The target is a DUF600 family protein from Kribbella: MSIPDQASLETIGLAMVKGVPEGWAKAVLTVSAVAATMETQLAVEMLDGSVEAGLSIDVEAQMACDDLRDAMYEEGKGTWYNAVFSVTPGDGIEAEFDYDNPPFDGGGTPDLLEDDQRAYPRDAVHLPSWHPSRSE

The starting nanobody, numbered sequentially along its chain, is: QVQLQESGGGLVQAGGSLRLSCAASGYTSSIPRMGWYRQAPGKEREFVAAIYSYGRTYYADSVKGRFTISRDNAKNTVYLQMNSLKPEDTAVYYCAARLGRSRGADYWGQGTQVTVSS

This is the structural model for those sequences.
């Protein structure tokens, strides 16, 4: 069954807080992906309420996200398009996976989405209505 | 049963090139991720490059623009083209493979020595 690997989650969580300045309250990593490409955005909320957005994670953490997406593939059901990872000081990582909304806020081209369907096939009942592989 | 066999290491002068190969045997499906790590004496093993079966590649900053990873999915073989080599690239280079959608461990080759003389 599609259960997130704890080692991958730990790698992602450690990367999210690496080099984060003192006074941080929460780190949030958003990931949007298909087989051919992945976008990651790290945001750090500070105790004073300010947010440092548009931060990056290191390449090994990006690979951990990629590996997690591959590992969570279920035959006929695909894998997730979007994920949100959250860390607070002193707590472990929390993760939410989104199988149903378009990646890249809907900015994915038909070719990218169709390539992903070839790599991680979904049966028709699991393919979202917006997906170009359904338009027939 | 998966075995990884590296080849192509050796001695080269700074500014030269080498091409490493790693062939995977004992596995008939396409391996999802193959890559290279290296370890210099007295240092921890560090990531060099990786390639996924769908073509996505990753590079360490220290090698980006100089090294190119590629693969032949039909042969489960990965290649590392190393150009503009520097003495700091001297290390044992290890091939690594991550199998499938199972919670599999990484598999490692025995390593091949790359020595770059100044």
């Amino acid at each position: 069954m599609s259960i997130p690997d704890q080692a991958s989650l730990e790698t992602i969580g450690l990367a999210m807080v690496k080099g984060v300045p003192e006074g941080w309250a929460k780190a949030v990593l958003t990931v949007s992906a298909v087989a051919a490409t992945m976008e990651t955005q790290l945001a750090v909320e500070m105790l004073d309420g300010s947010v440092e957005a548009g931060l990056s994670i290191d390449v090994e953490a990006q690979m951990a996200c990629d590996d997690l997406r591959d590992a969570m593939y279920e035959e006929g059901k695909g894998t997730w398009y979007n994920a949100v990872f959250s860390v607070t000081p002193g707590d472990g990582i929390e993760a939410e996976f989104d199988y149903d909304n378009p990646p890249f806020d809907g900015g994915g081209t038909p070719d990218l989405l169709e390539d992903d369907q070839r790599a991680y096939p979904r049966d028709a009942v699991h393919l979202p209505s917006w997906h170009p592989s359904r338009s027939e | 049963q998966v075995q990884l066999q590296e080849s192509g290491g050796g001695l080269v002068q700074a500014g030269g090139s080498l091409r490493l190969s790693c062939a995977a045997s004992g596995y008939t499906s396409s391996i999802p991720r193959m890559g290279w790590y290296r370890q210099a004496p007295g240092k921890e093993r560090e990531f060099v490059a990786a390639i996924y079966s769908y073509g996505r590649t990753y590079y360490a900053d220290s090698v980006k623009g100089r090294f190119t990873i590629s693969r032949d999915n039909a042969k489960n073989t990965v290649y590392l083209q190393m150009n503009s080599l520097k003495p700091e690239d001297t290390a044992v280079y290890y091939c690594a493979a991550r199998l499938g959608r199972s919670r599999g461990a990484d598999y490692w080759g025995q390593g091949t020595q790359v020595t770059v003389s100044s």

All structures and binding effects are computational predictions, with no experimental measurement behind them.

## Round 1: Y52F, Y59F, R103N

Under Y52F, Y59F and R103N, predicted affinity moves upward. In CDR2, Y52 hydrogen-bonds to target D67 and the M63 backbone; F52, lacking the hydroxyl, simply rests against target M63, D66 and D67. Binder positions 59 and 103 remain peripheral. The contacts do not clearly explain the gain, and all three edits enter the working design.

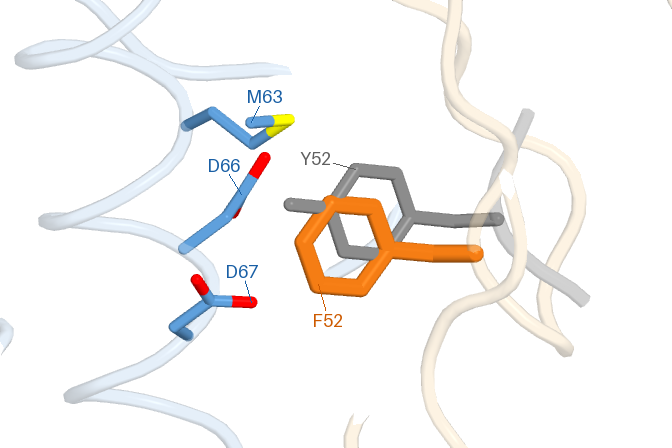
Y52F is shown with the old side chain in gray, the new one in orange and target M63, D66 and D67 in blue. Throughout, dashed lines are the polar contacts of just the one model drawn; only those that persist from model to model count as bonds in the text.

## Round 2: F59W

With F59W in place, the binder roughly matches the working design in predicted binding. Either ring only grazes target V59, so the larger one probably has little to engage. The binder keeps F59.

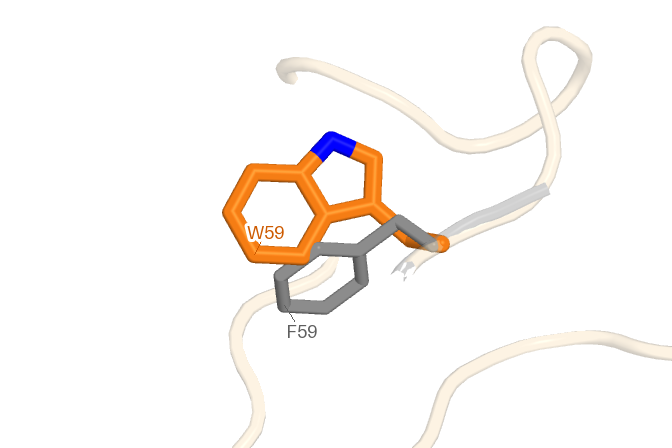
F59W is shown with no target residue near enough to draw.

## Round 3: Y58L, S102K

If Y58L and S102K are made, binding is predicted to be better. L58 gives up tyrosine's hydrogen bond to target D66 but still covers V59, Q62 and M63, a largely nonpolar patch suited to leucine. In CDR3, K102 brushes target S2 and A71, while R101 gains a hydrogen bond to the target D70 backbone. Both edits are carried forward, their separate contributions unresolved.

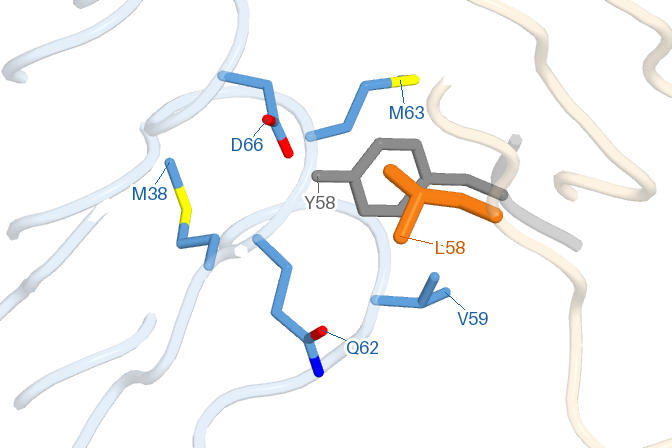
Y58L is shown beside target M38, V59, Q62, M63 and D66.

## Round 4: P32Y

The computed verdict on P32Y is that it benefits binding. Proline at this CDR1 position hardly reaches target D70. Tyrosine lies against target D67 and D70 and hydrogen-bonds to the D67 side chain and the backbone of D66 and D67. This hold on the helix apparently outweighs some packing lost by binder F52 and Y54. Y32 joins the working design.

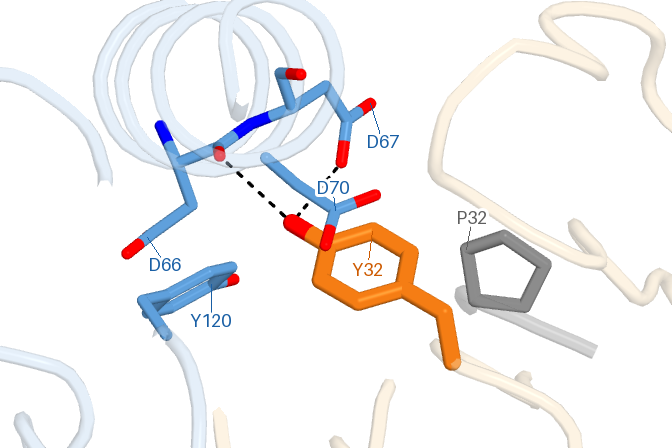
P32Y is shown with target D66, D67, D70 and Y120.

## Round 5: Y54L, G100T, K102Y

Together, Y54L, G100T and K102Y are a large loss for predicted binding. In CDR2, L54 retains little of tyrosine's contact with target A35. T100 adds a hydrogen bond to target D70, which Y102 only skims. Binder Y32 loses its bonds to the target backbone and its packing on D67, suggesting that the combination disturbs a neighboring anchor. None is kept.

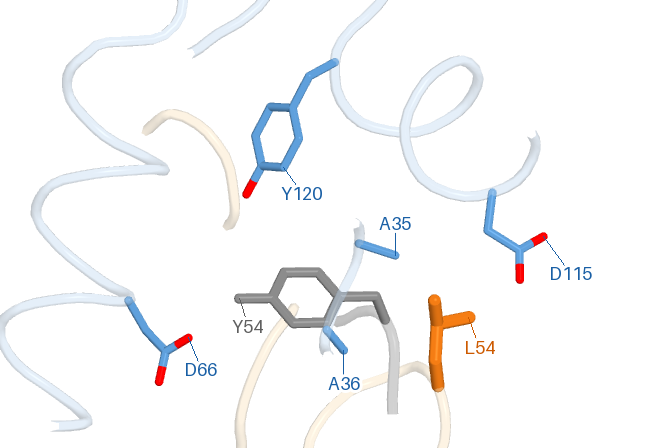
Y54L is shown among target A35, A36, D66, D115 and Y120.

## Round 6: Y32L, R56I, R101G

The predicted effect of Y32L, R56I and R101G on binding, judged against the working design, is a large reduction. The edits remove Y32's hydroxyl and two salt bridges, from R56 in CDR2 to target D66 and from R101 to target D70. Those losses are plausible causes, but the variant cannot be placed reliably on the target, so its contacts are unknown. It is discarded.

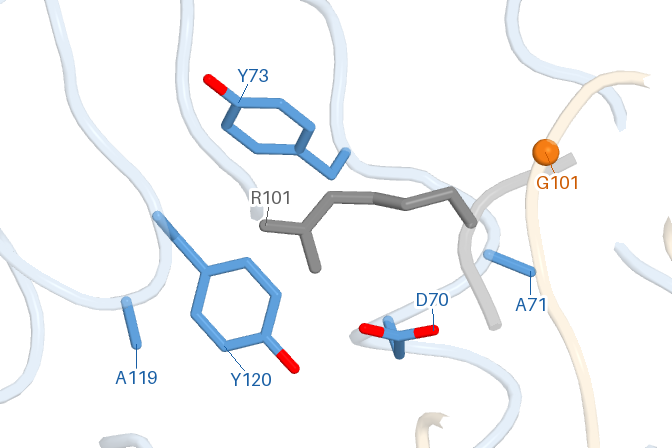
R101G is overlaid on the earlier design's pose, near target D70, A71, Y73, A119 and Y120.

## Round 7: Y32Q

Under Y32Q, modelled affinity moves downward. Glutamine still meets target D70 but reproduces none of tyrosine's contacts with D66 and D67. Polarity alone thus seems insufficient, and the rigid ring probably both packs and positions the hydroxyl. Y32 stays.

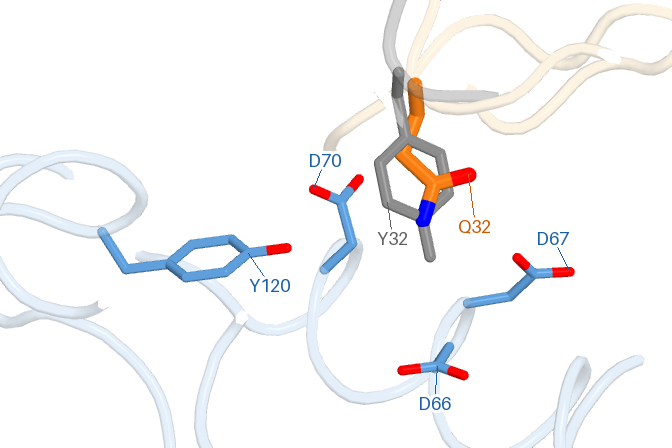
Y32Q is shown with target D66, D67, D70 and Y120.

## Round 8: R33K, Y54F, R56G

With R33K, Y54F and R56G in place, the binder is predicted to fall far short of the working design. Beforehand, R33 in CDR1 lies on target M63 and pairs with D67, Y54 contacts target A35, and R56 pairs with target D66. Lysine preserves the charge and phenylalanine the ring, making glycine the most drastic change, but no dependable complex emerges to show which edit matters. All are dropped.

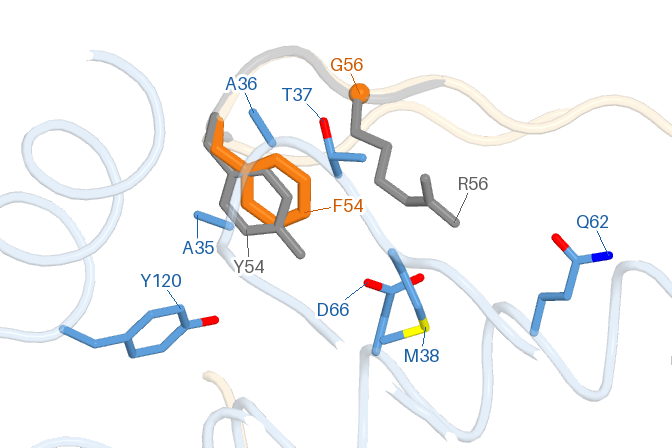
Y54F and R56G are overlaid on the earlier design's pose, near target residues including A35, A36 and D66.

## Round 9: L58I, R98Y

If L58I and R98Y are made, binding is expected to be much poorer. Isoleucine, which branches closer to the backbone, keeps target V59 but loses M63. In CDR3, Y98 still touches target D67 but cannot replace arginine's salt bridge, and binder Y32 also loses its hydrogen bonds to D67. Either edit could be responsible, and neither is retained.

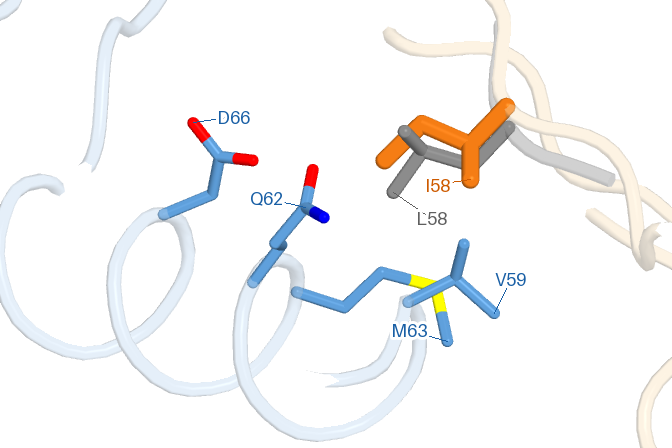
L58I is shown beside target V59, Q62, M63 and D66.

## Round 10: F52Y, F59V, R101M

The computed verdict on F52Y, F59V and R101M is strongly unfavorable, and the variant's binding mode is uncertain. Binder position 52 regains its starting residue, and position 59 was peripheral, so suspicion falls on R101M, though it is not isolated. Methionine might pack on target Y73 and Y120 as arginine does, but offers no charge for D70. The working design is unchanged.

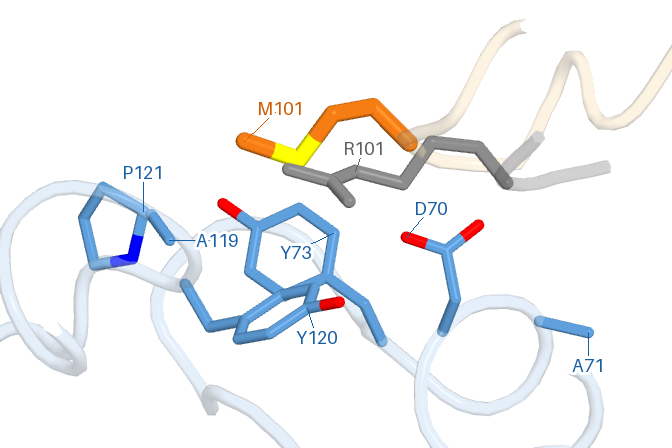
R101M is shown with target D70, A71, Y73, A119, Y120 and P121.

## Round 11: F52S, R101G

F52S and R101G amount to a major loss for predicted binding. Serine removes the ring lying against target D66, and glycine removes the side chain spanning target D70, Y73, A119 and Y120. Reduced packing and charge pairing may both contribute, although no trustworthy pose is available to check. Both edits are rejected.

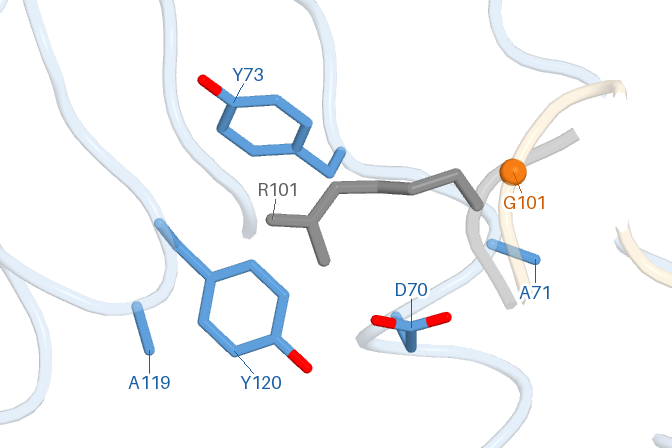
R101G is superposed on the earlier design's pose, beside target D70, A71, Y73, A119 and Y120.

## Round 12: R33F, R56F, R101F

Relative to the working design, the effect of R33F, R56F and R101F is a steep reduction in predicted binding. These arginines pair with target D67, D66 and D70, respectively. The new contacts cannot be assigned with confidence, but uncharged rings are presumably poor partners for this acidic surface. The arginines remain.

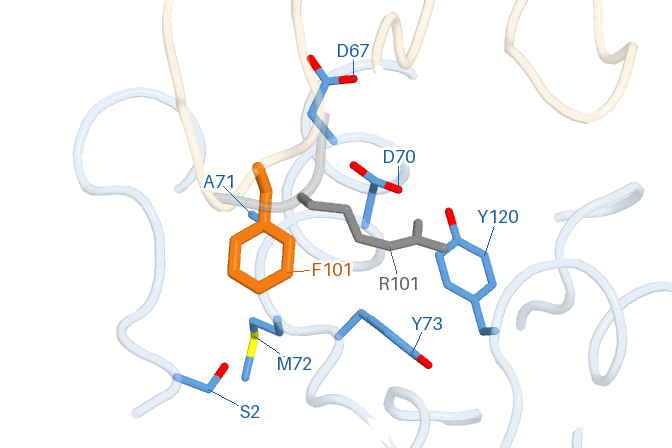
R101F is overlaid on the earlier design's pose, near target residues including D67, D70, Y73 and Y120.

## Round 13: R56W

Under R56W, predicted affinity drops sharply. Tryptophan still lies against target D66, but the salt bridge disappears, as do binder Y32's bonds to the target backbone. New contacts from binder Y54 to target A36 and D66 evidently fail to compensate. This single edit shows that R56 matters in the model, probably through its charge, although tryptophan's bulk may also interfere. R56 is kept.

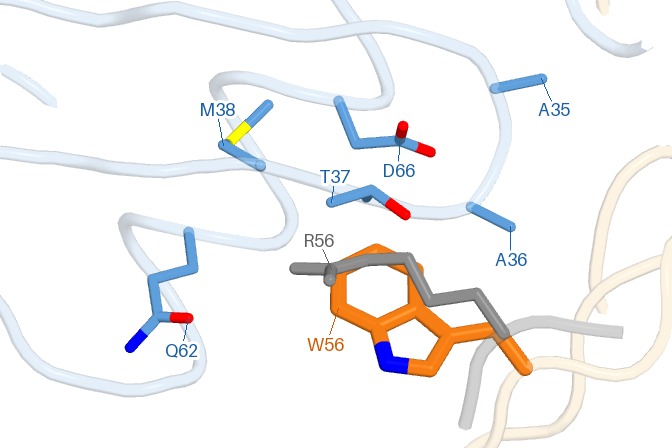
R56W is shown among target A35, A36, T37, M38, Q62 and D66.

## Round 14: K102R

With K102R in place, computed binding is about level with the working design. Lysine has no stable target contact here, and arginine only brushes target S2, A71, Y73 and E74, forming no salt bridge. K102 stays.

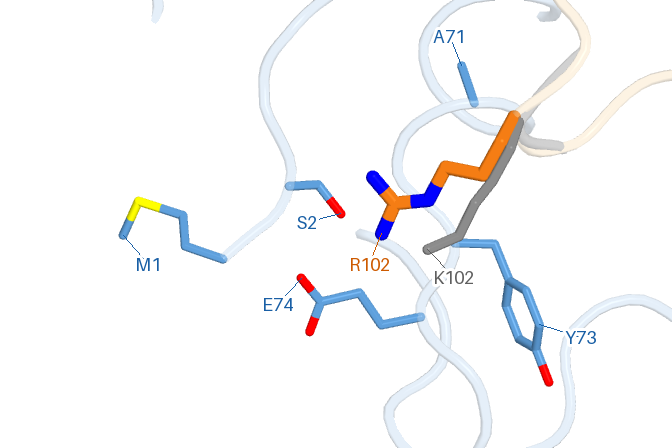
K102R is shown with target M1, S2, A71, Y73 and E74.

## Round 15: F59Y

If F59Y is made, binding is expected to be comparable. Contact with target V59 is marginal with or without the hydroxyl. This reversion suggests that Y59F contributed little in round 1, although the surrounding sequence has since changed. The binder retains F59.

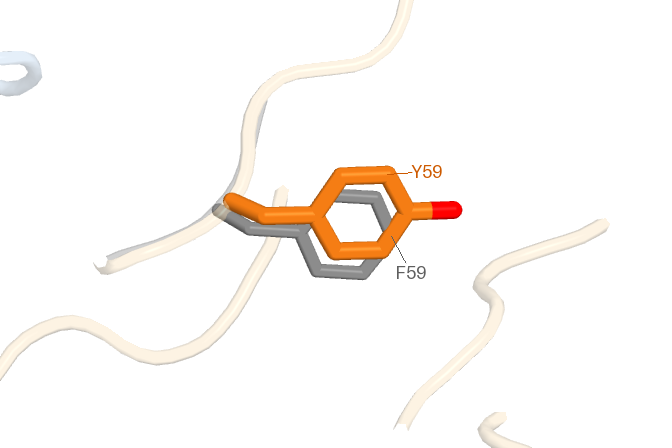
F59Y is shown without target residues, none being close enough.

## Final design and target preferences

The best design carries P32Y, Y52F, Y58L, Y59F, S102K and R103N from rounds 1, 3 and 4. It is predicted to bind far better than the starting nanobody, with a confidently modelled interface.

Its sequence is: QVQLQESGGGLVQAGGSLRLSCAASGYTSSIYRMGWYRQAPGKEREFVAAIFSYGRTLFADSVKGRFTISRDNAKNTVYLQMNSLKPEDTAVYYCAARLGRKNGADYWGQGTQVTVSS

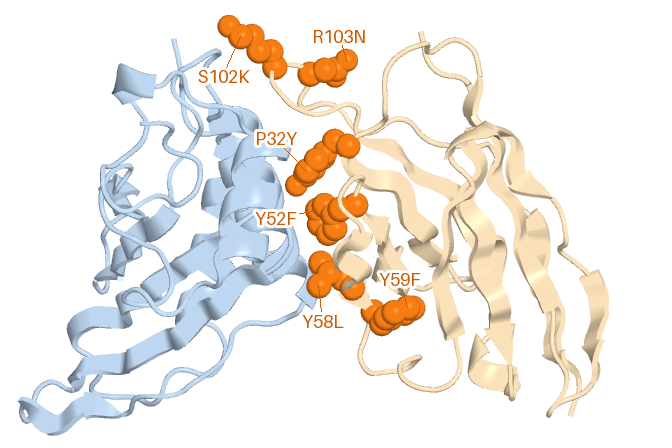
The final complex is shown with the target in pale blue, the binder in pale orange and the changed side chains as orange spheres.

The predictions favor a binder that meets the target's acidic helix with arginines: R56 for target D66, R33 and R98 for D67, and R101 for D70. Only R56 is tested alone, so support for the others rests on contacts and combined edits. At binder position 32, tyrosine is preferred over proline and glutamine, apparently because it both packs against this helix and hydrogen-bonds to it.

Beside these polar contacts, the favored design places nonpolar L58 and framework F47 over target V59 and M63, with aromatic F52 against target D66 and Y54 against target A35. Binder position 59 accepts phenylalanine, tyrosine or tryptophan, and position 102 lysine or arginine. The predictions argue against replacing the salt-bridging arginines with uncharged residues, whether small or bulky, and against changes that loosen Y32's hold on the helix.